Scientist: How does this 68-residue minibinder sit on its target, flavodoxin from Porcincola intestinalis?

Target: MHGLWEKDLTEPEKAPTKVLVSYFSTDGGTKQVAETVAEVTGGDLFEIAPKVPYTDDDLDWTDRSSRSNQEMHDDSARPELAKSLEDAGKYDIIFVGFPIWWGMTPKAVFTFFDGLDLGGKTIIPFCTSGGSKASMVDKDFDQNVKGAAKILPANLLNGKPDKEEIEKWVRGLGL

Starting binder: QRLFPFRNEEVYLRPENAAKREVIEEMLAFNGVPVEEFLAVLRSAKDGDEASLAELDRFVRENLFYAQ

Folding the sequences together gives this model.
Amino acid sequence: MHGLWEKDLTEPEKAPTKVLVSYFSTDGGTKQVAETVAEVTGGDLFEIAPKVPYTDDDLDWTDRSSRSNQEMHDDSARPELAKSLEDAGKYDIIFVGFPIWWGMTPKAVFTFFDGLDLGGKTIIPFCTSGGSKASMVDKDFDQNVKGAAKILPANLLNGKPDKEEIEKWVRGLGL
Amino acid sequence: QRLFPFRNEEVYLRPENAAKREVIEEMLAFNGVPVEEFLAVLRSAKDGDEASLAELDRFVRENLFYAQ
């Protein structure tokens, strides 16, 4: 019997989920991972770029006086960014990629989120470099990023994850 | 990529390196990495052979380095 059924009526059209893939990267390692995440999700890329770029001396973490070392030992540090995200309200999901610095999130990432209304958004952190425990990064991130509908545990991609690993992770999120 | 400044345990432990040693050991603590594991890797790199230096590079990249 091939009759018409009431439950075969068309459902309302649903707007597609909008994904942002944001990242902070100093030598391109995190950028490459973010580019793969954007490819897999169809998301827009956004670089979280400090207004004043870090020099090699700024990045010398073995020097207590270096810019990065001083910033990471100052809980209130918020480096100014080169640009703001336009039309942030359209995104439902924000991926954010960063290297782990001092077991924590680089402060420029917090500057980025301080400038956004995160209401209704899901935040998905992923980390490159360093061998930190997820709980240290998650605790620091949760203390500094407020107002999101949900923040997932950070995905620790230490080392050099290949594209297959990134694809498997992203598909596993069920987005 | 800039080489890590220490390639053997004896040099690392010298008094003139105390300031950098303190910072490095703070980083290890933040990353949950025992200092003893790092010292063992430095000890193994003492003679400067390619394999031991490559292992030191891997250890530093995976446990200490952050400029990515």

Colleague: Its second helix lies across target loops, with V23, I24, M27 and F30 covering a patch around the target's W61 and W102. Binder K20 and E26 form salt bridges with target D60 and R64, and the tail adds Y66. These structures and all effects on binding are computed, so treat them as plausible estimates rather than measurements.

Scientist: Round one is F4L+E22Q. Loop residue F4 rests on target W61, while E22 in helix 2 grazes target R64.

Colleague: The modelled interface holds level, so the parent sequence stays. Q22 still grazes R64, and L4 has no steady contact, suggesting that F4's contact is dispensable.

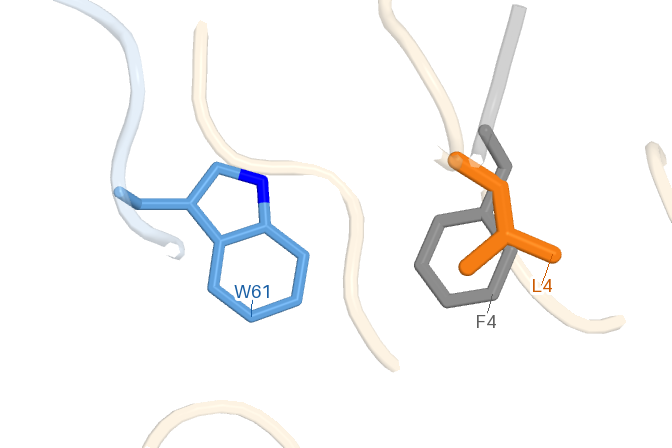
F4L beside target W61, with the old side chain gray, the new one orange and target residues blue. Only one of the repeated predictions is pictured each time, with dashes for its possible hydrogen bonds; the text follows the consensus of the predictions, so the two can differ.

Scientist: What about K20Y+E62K? K20 pairs with target D60 and hydrogen-bonds to T62. Binder E62, in helix 4, has a backbone hydrogen bond with target G131.

Colleague: The modelled interface deteriorates sharply, and the binder cannot be placed reliably. Losing the salt bridge or reversing the charge at 62 could be responsible.

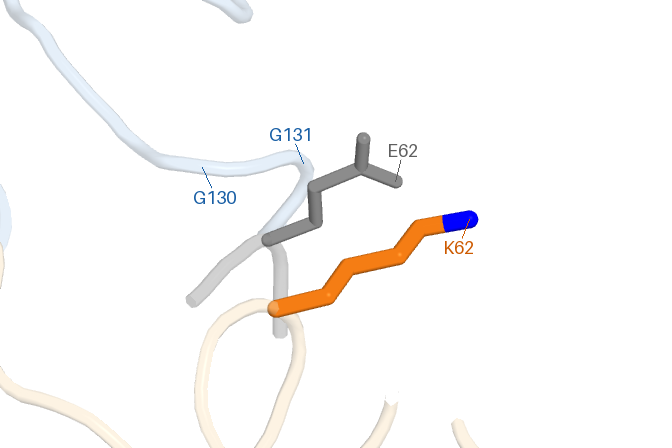
E62K near target G130 and G131.

Scientist: Q1R+F65G changes two loop residues. Q1 has no steady contact, and F65 brushes target W61 and G130.

Colleague: Here the modelled interface improves, and this becomes the parent sequence. R1 gains a salt bridge with target D56, while G65 just brushes W61. Charge pairing may help, as may a more flexible tail, but the two aren't separated.

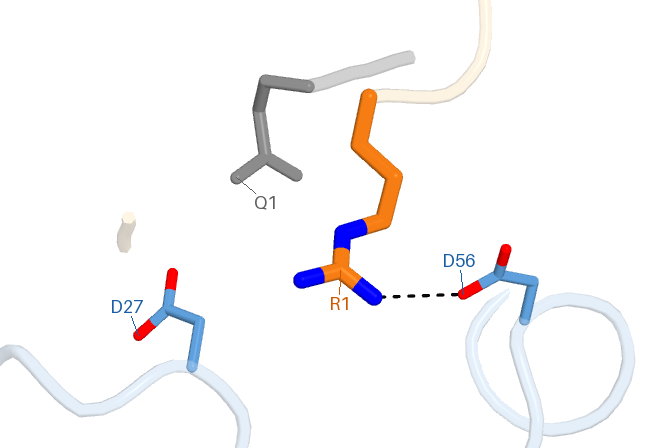
Q1R near target D27 and D56.

Scientist: Then R2A+F30I? Loop residue R2 currently pairs with target D57 and D60, and F30 lies against target W102 and M136.

Colleague: Again the modelled interface improves, and both replacements carry forward. A2 loses the salt bridges, I30 keeps both partners, and binder N31 gains contact with target S132 and a hydrogen bond to K133's backbone. Perhaps the smaller side chain lets the helix settle, though neither replacement is isolated.

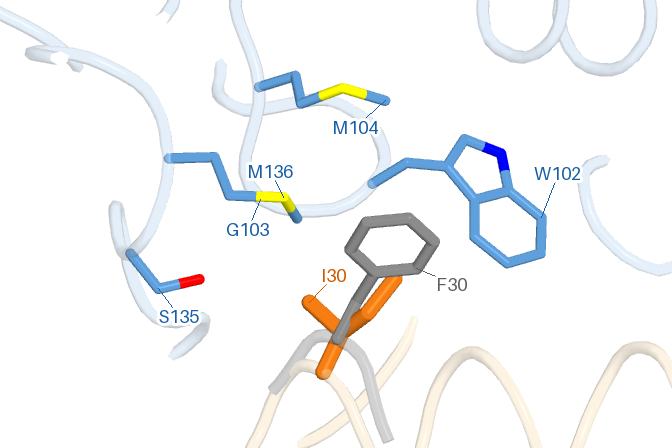
F30I beside target W102 and M136.

Scientist: Next is L3M+E62D. Loop residue L3 has no steady contact, and E62 now skims target G130, G131 and S132.

Colleague: The modelled interface is essentially unchanged, and the parent sequence stands. M3 stays clear and D62 skims the same loop, as might be expected of conservative replacements.

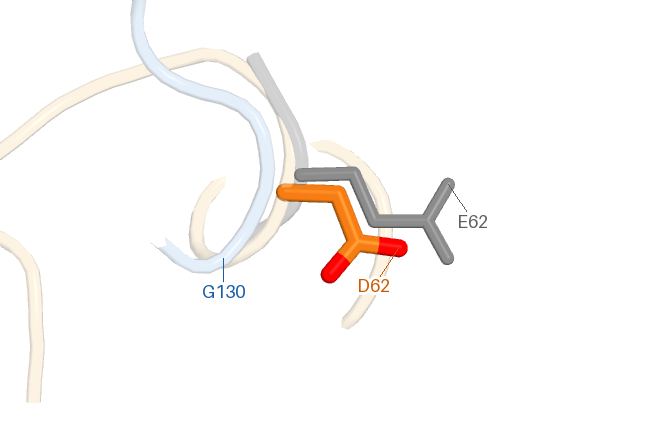
E62D near target G130.

Scientist: And M27R+Y66G? M27 touches target W61 and W102. Y66 nestles among target L59, W61, S68, W101 and W102, hydrogen-bonding to S68 and W102.

Colleague: A large deterioration in the modelled interface follows. R27 still meets both tryptophans but brings a charge between them, and G66 only grazes target I100 and W101. Either could be costly.

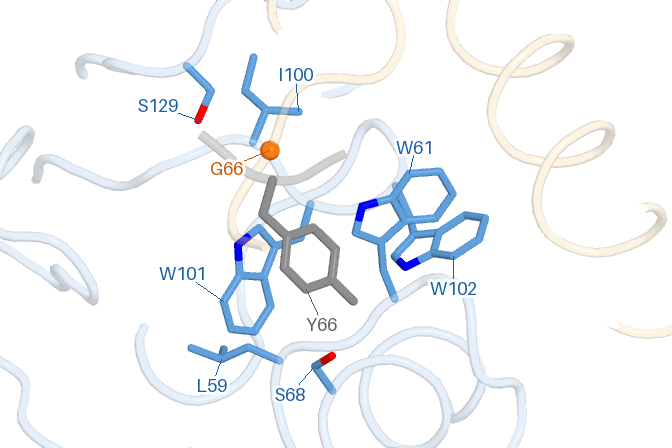
Y66G among target residues including W61, S68, W101 and W102.

Scientist: Suppose it's I24V+M27R, both in helix 2, where each old residue contacts target W61?

Colleague: The modelled interface deteriorates badly. Both keep their partners, though binder N31 leaves target S132. With Y66 present this time, suspicion falls on arginine.

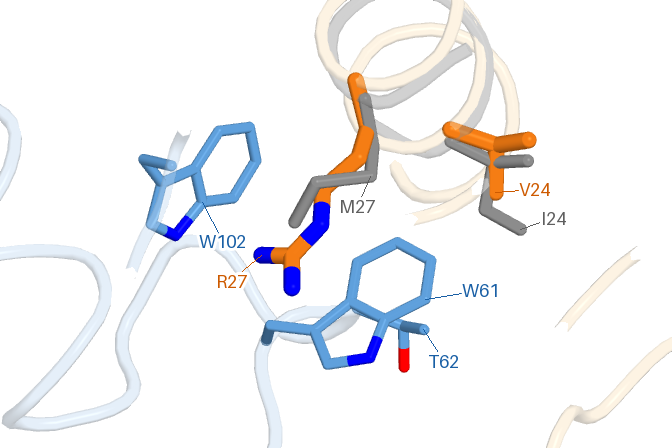
I24V+M27R beside target W61, T62 and W102.

Scientist: M27R+S44R pairs that same methionine replacement with one in helix 3, where S44 makes no steady contact.

Colleague: Once more the modelled interface deteriorates steeply. R44 stays off the target, while R27 meets the tryptophans and binder Y66 loses target W102. That points more firmly to position 27.

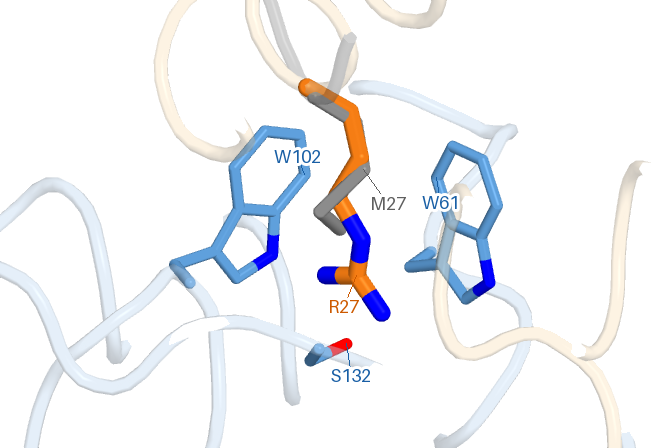
M27R near target W61, W102 and S132.

Scientist: How about M27R+N63H? M27 lies against the tryptophans, and N63 in helix 4 brushes target S132.

Colleague: The modelled interface deteriorates just as broadly as "far worse" suggests. H63 brushes target G130 and G131, R27 keeps its partners, and binder N31 loses S132 and K133. Arginine is common to these setbacks, probably because burying its charge is expensive.

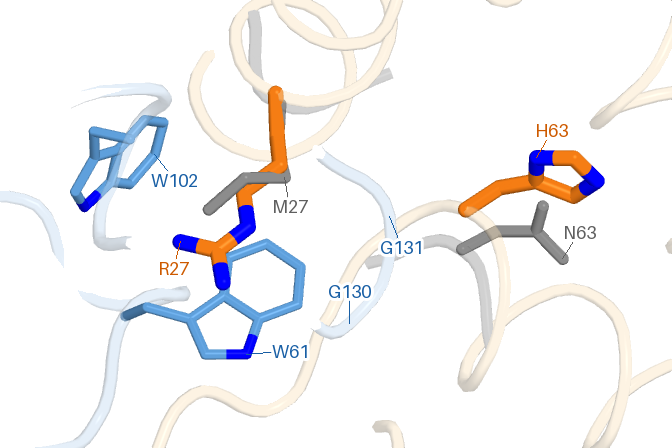
M27R+N63H near target W61, W102, G130 and G131.

Scientist: Take E26H+G65Y. E26 pairs with target R64, hydrogen-bonds to H73 and touches W102. G65's backbone now hydrogen-bonds to target S132.

Colleague: That makes the modelled interface deteriorate heavily. H26 keeps only W102, and Y65 merely grazes S132. The lost polar bonds plausibly matter, even though binder E22 picks up a salt bridge with R64.

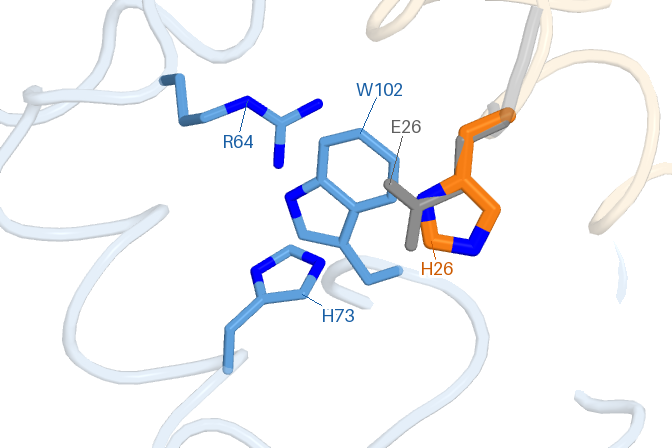
E26H beside target R64, H73 and W102.

Scientist: What happens with M27Q+I30M? Both old residues touch target W102, with M27 also on W61 and I30 on M136.

Colleague: The modelled interface deteriorates, clearly but less drastically. Those partners remain, but N31 loses its bond to target K133. Polar glutamine may suit the tryptophans poorly, though M30 could contribute.

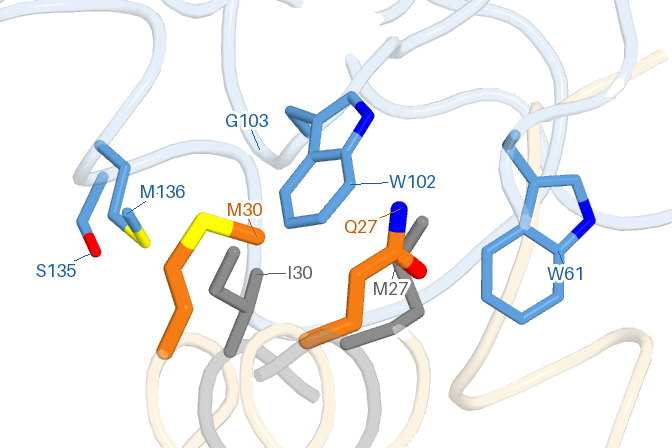
M27Q+I30M near target W61, W102 and M136.

Scientist: And I24M+E62F? I24 leans on target W61, and E62 skims the target's G130 to S132 loop.

Colleague: There is a severe deterioration in the modelled interface. M24 keeps W61, and F62 skims that loop plus target N158. Binder N31 loses S132 and K133, and A67 leaves target P99, hinting at a shifted fit.

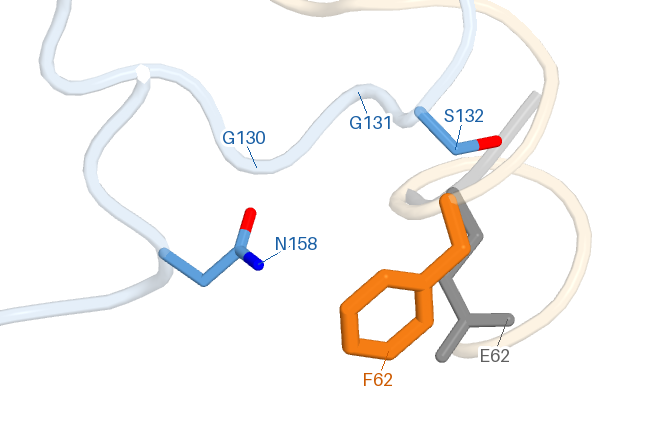
E62F near target G130, G131, S132 and N158, with the old binder laid onto the new pose.

Scientist: I24M+E62S replaces the same residues, by W61 and that loop, with serine at 62.

Colleague: The modelled interface again deteriorates greatly. M24 still touches W61, and S62 grazes the glycines, so bulk at 62 can't explain both rounds. Isoleucine's shape or the acid may matter, but the contacts don't say which.

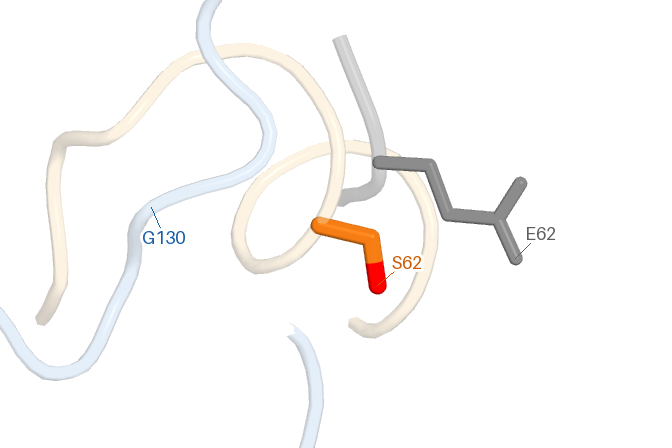
E62S near target G130.

Scientist: Consider I30Y+L64Y. I30 meets target W102 and M136, and tail residue L64 rests on W61.

Colleague: With these, the modelled interface deteriorates substantially. Y30 keeps both partners, but Y64 hardly reaches W61, and N31 loses its bond to target K133. The rings may be too bulky at either site.

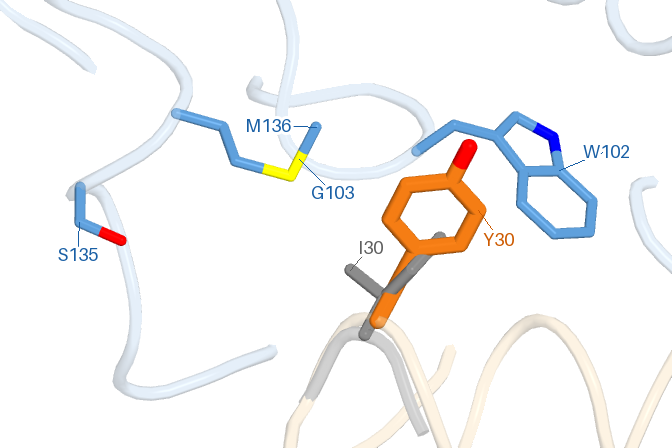
I30Y beside target W102 and M136.

Scientist: What of Y66N+A67S? Y66 sits among the target's tryptophans, bonding to S68 and W102, while A67 touches target P99 and S129.

Colleague: The modelled interface stays about level, so the parent sequence is kept. N66 touches W101 and hydrogen-bonds to W102's backbone. S67 keeps P99 and hydrogen-bonds with target I100, W101 and T128, largely through backbone atoms. These bonds may offset the missing ring.

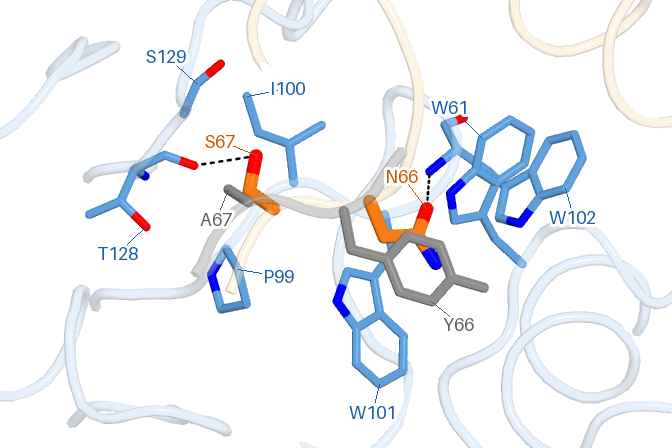
Y66N+A67S near target P99, I100, W101, W102 and T128.

Scientist: Which design comes out best?

Colleague: The one from round four, carrying Q1R+R2A+F30I+F65G. Its modelled interface is confidently placed and greatly improves on the start.

Final binder: RALFPFRNEEVYLRPENAAKREVIEEMLAINGVPVEEFLAVLRSAKDGDEASLAELDRFVRENLGYAQ

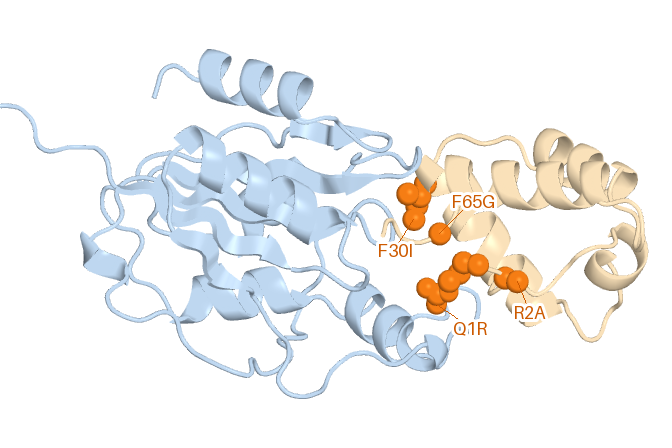
The whole final complex, with the target pale blue, the binder pale orange and side chains differing from the start as orange spheres.

Scientist: So what does this target want?

Colleague: The predictions favor nonpolar side chains over its W61, W102 and M136, supplied by binder V23, I24, M27, I30 and L64. They favor E26 facing target R64 and H73, N31 beside S132 and K133, glycine at 65, and an acid at 62. The tail can use either Y66's ring or the hydrogen bonds of N66 with S67. Above all, they argue against arginine at 27. More tentatively, since replacements come in pairs, avoid glutamine there, methionine at 24, histidine at 26 and tyrosine at 30, 64 or 65.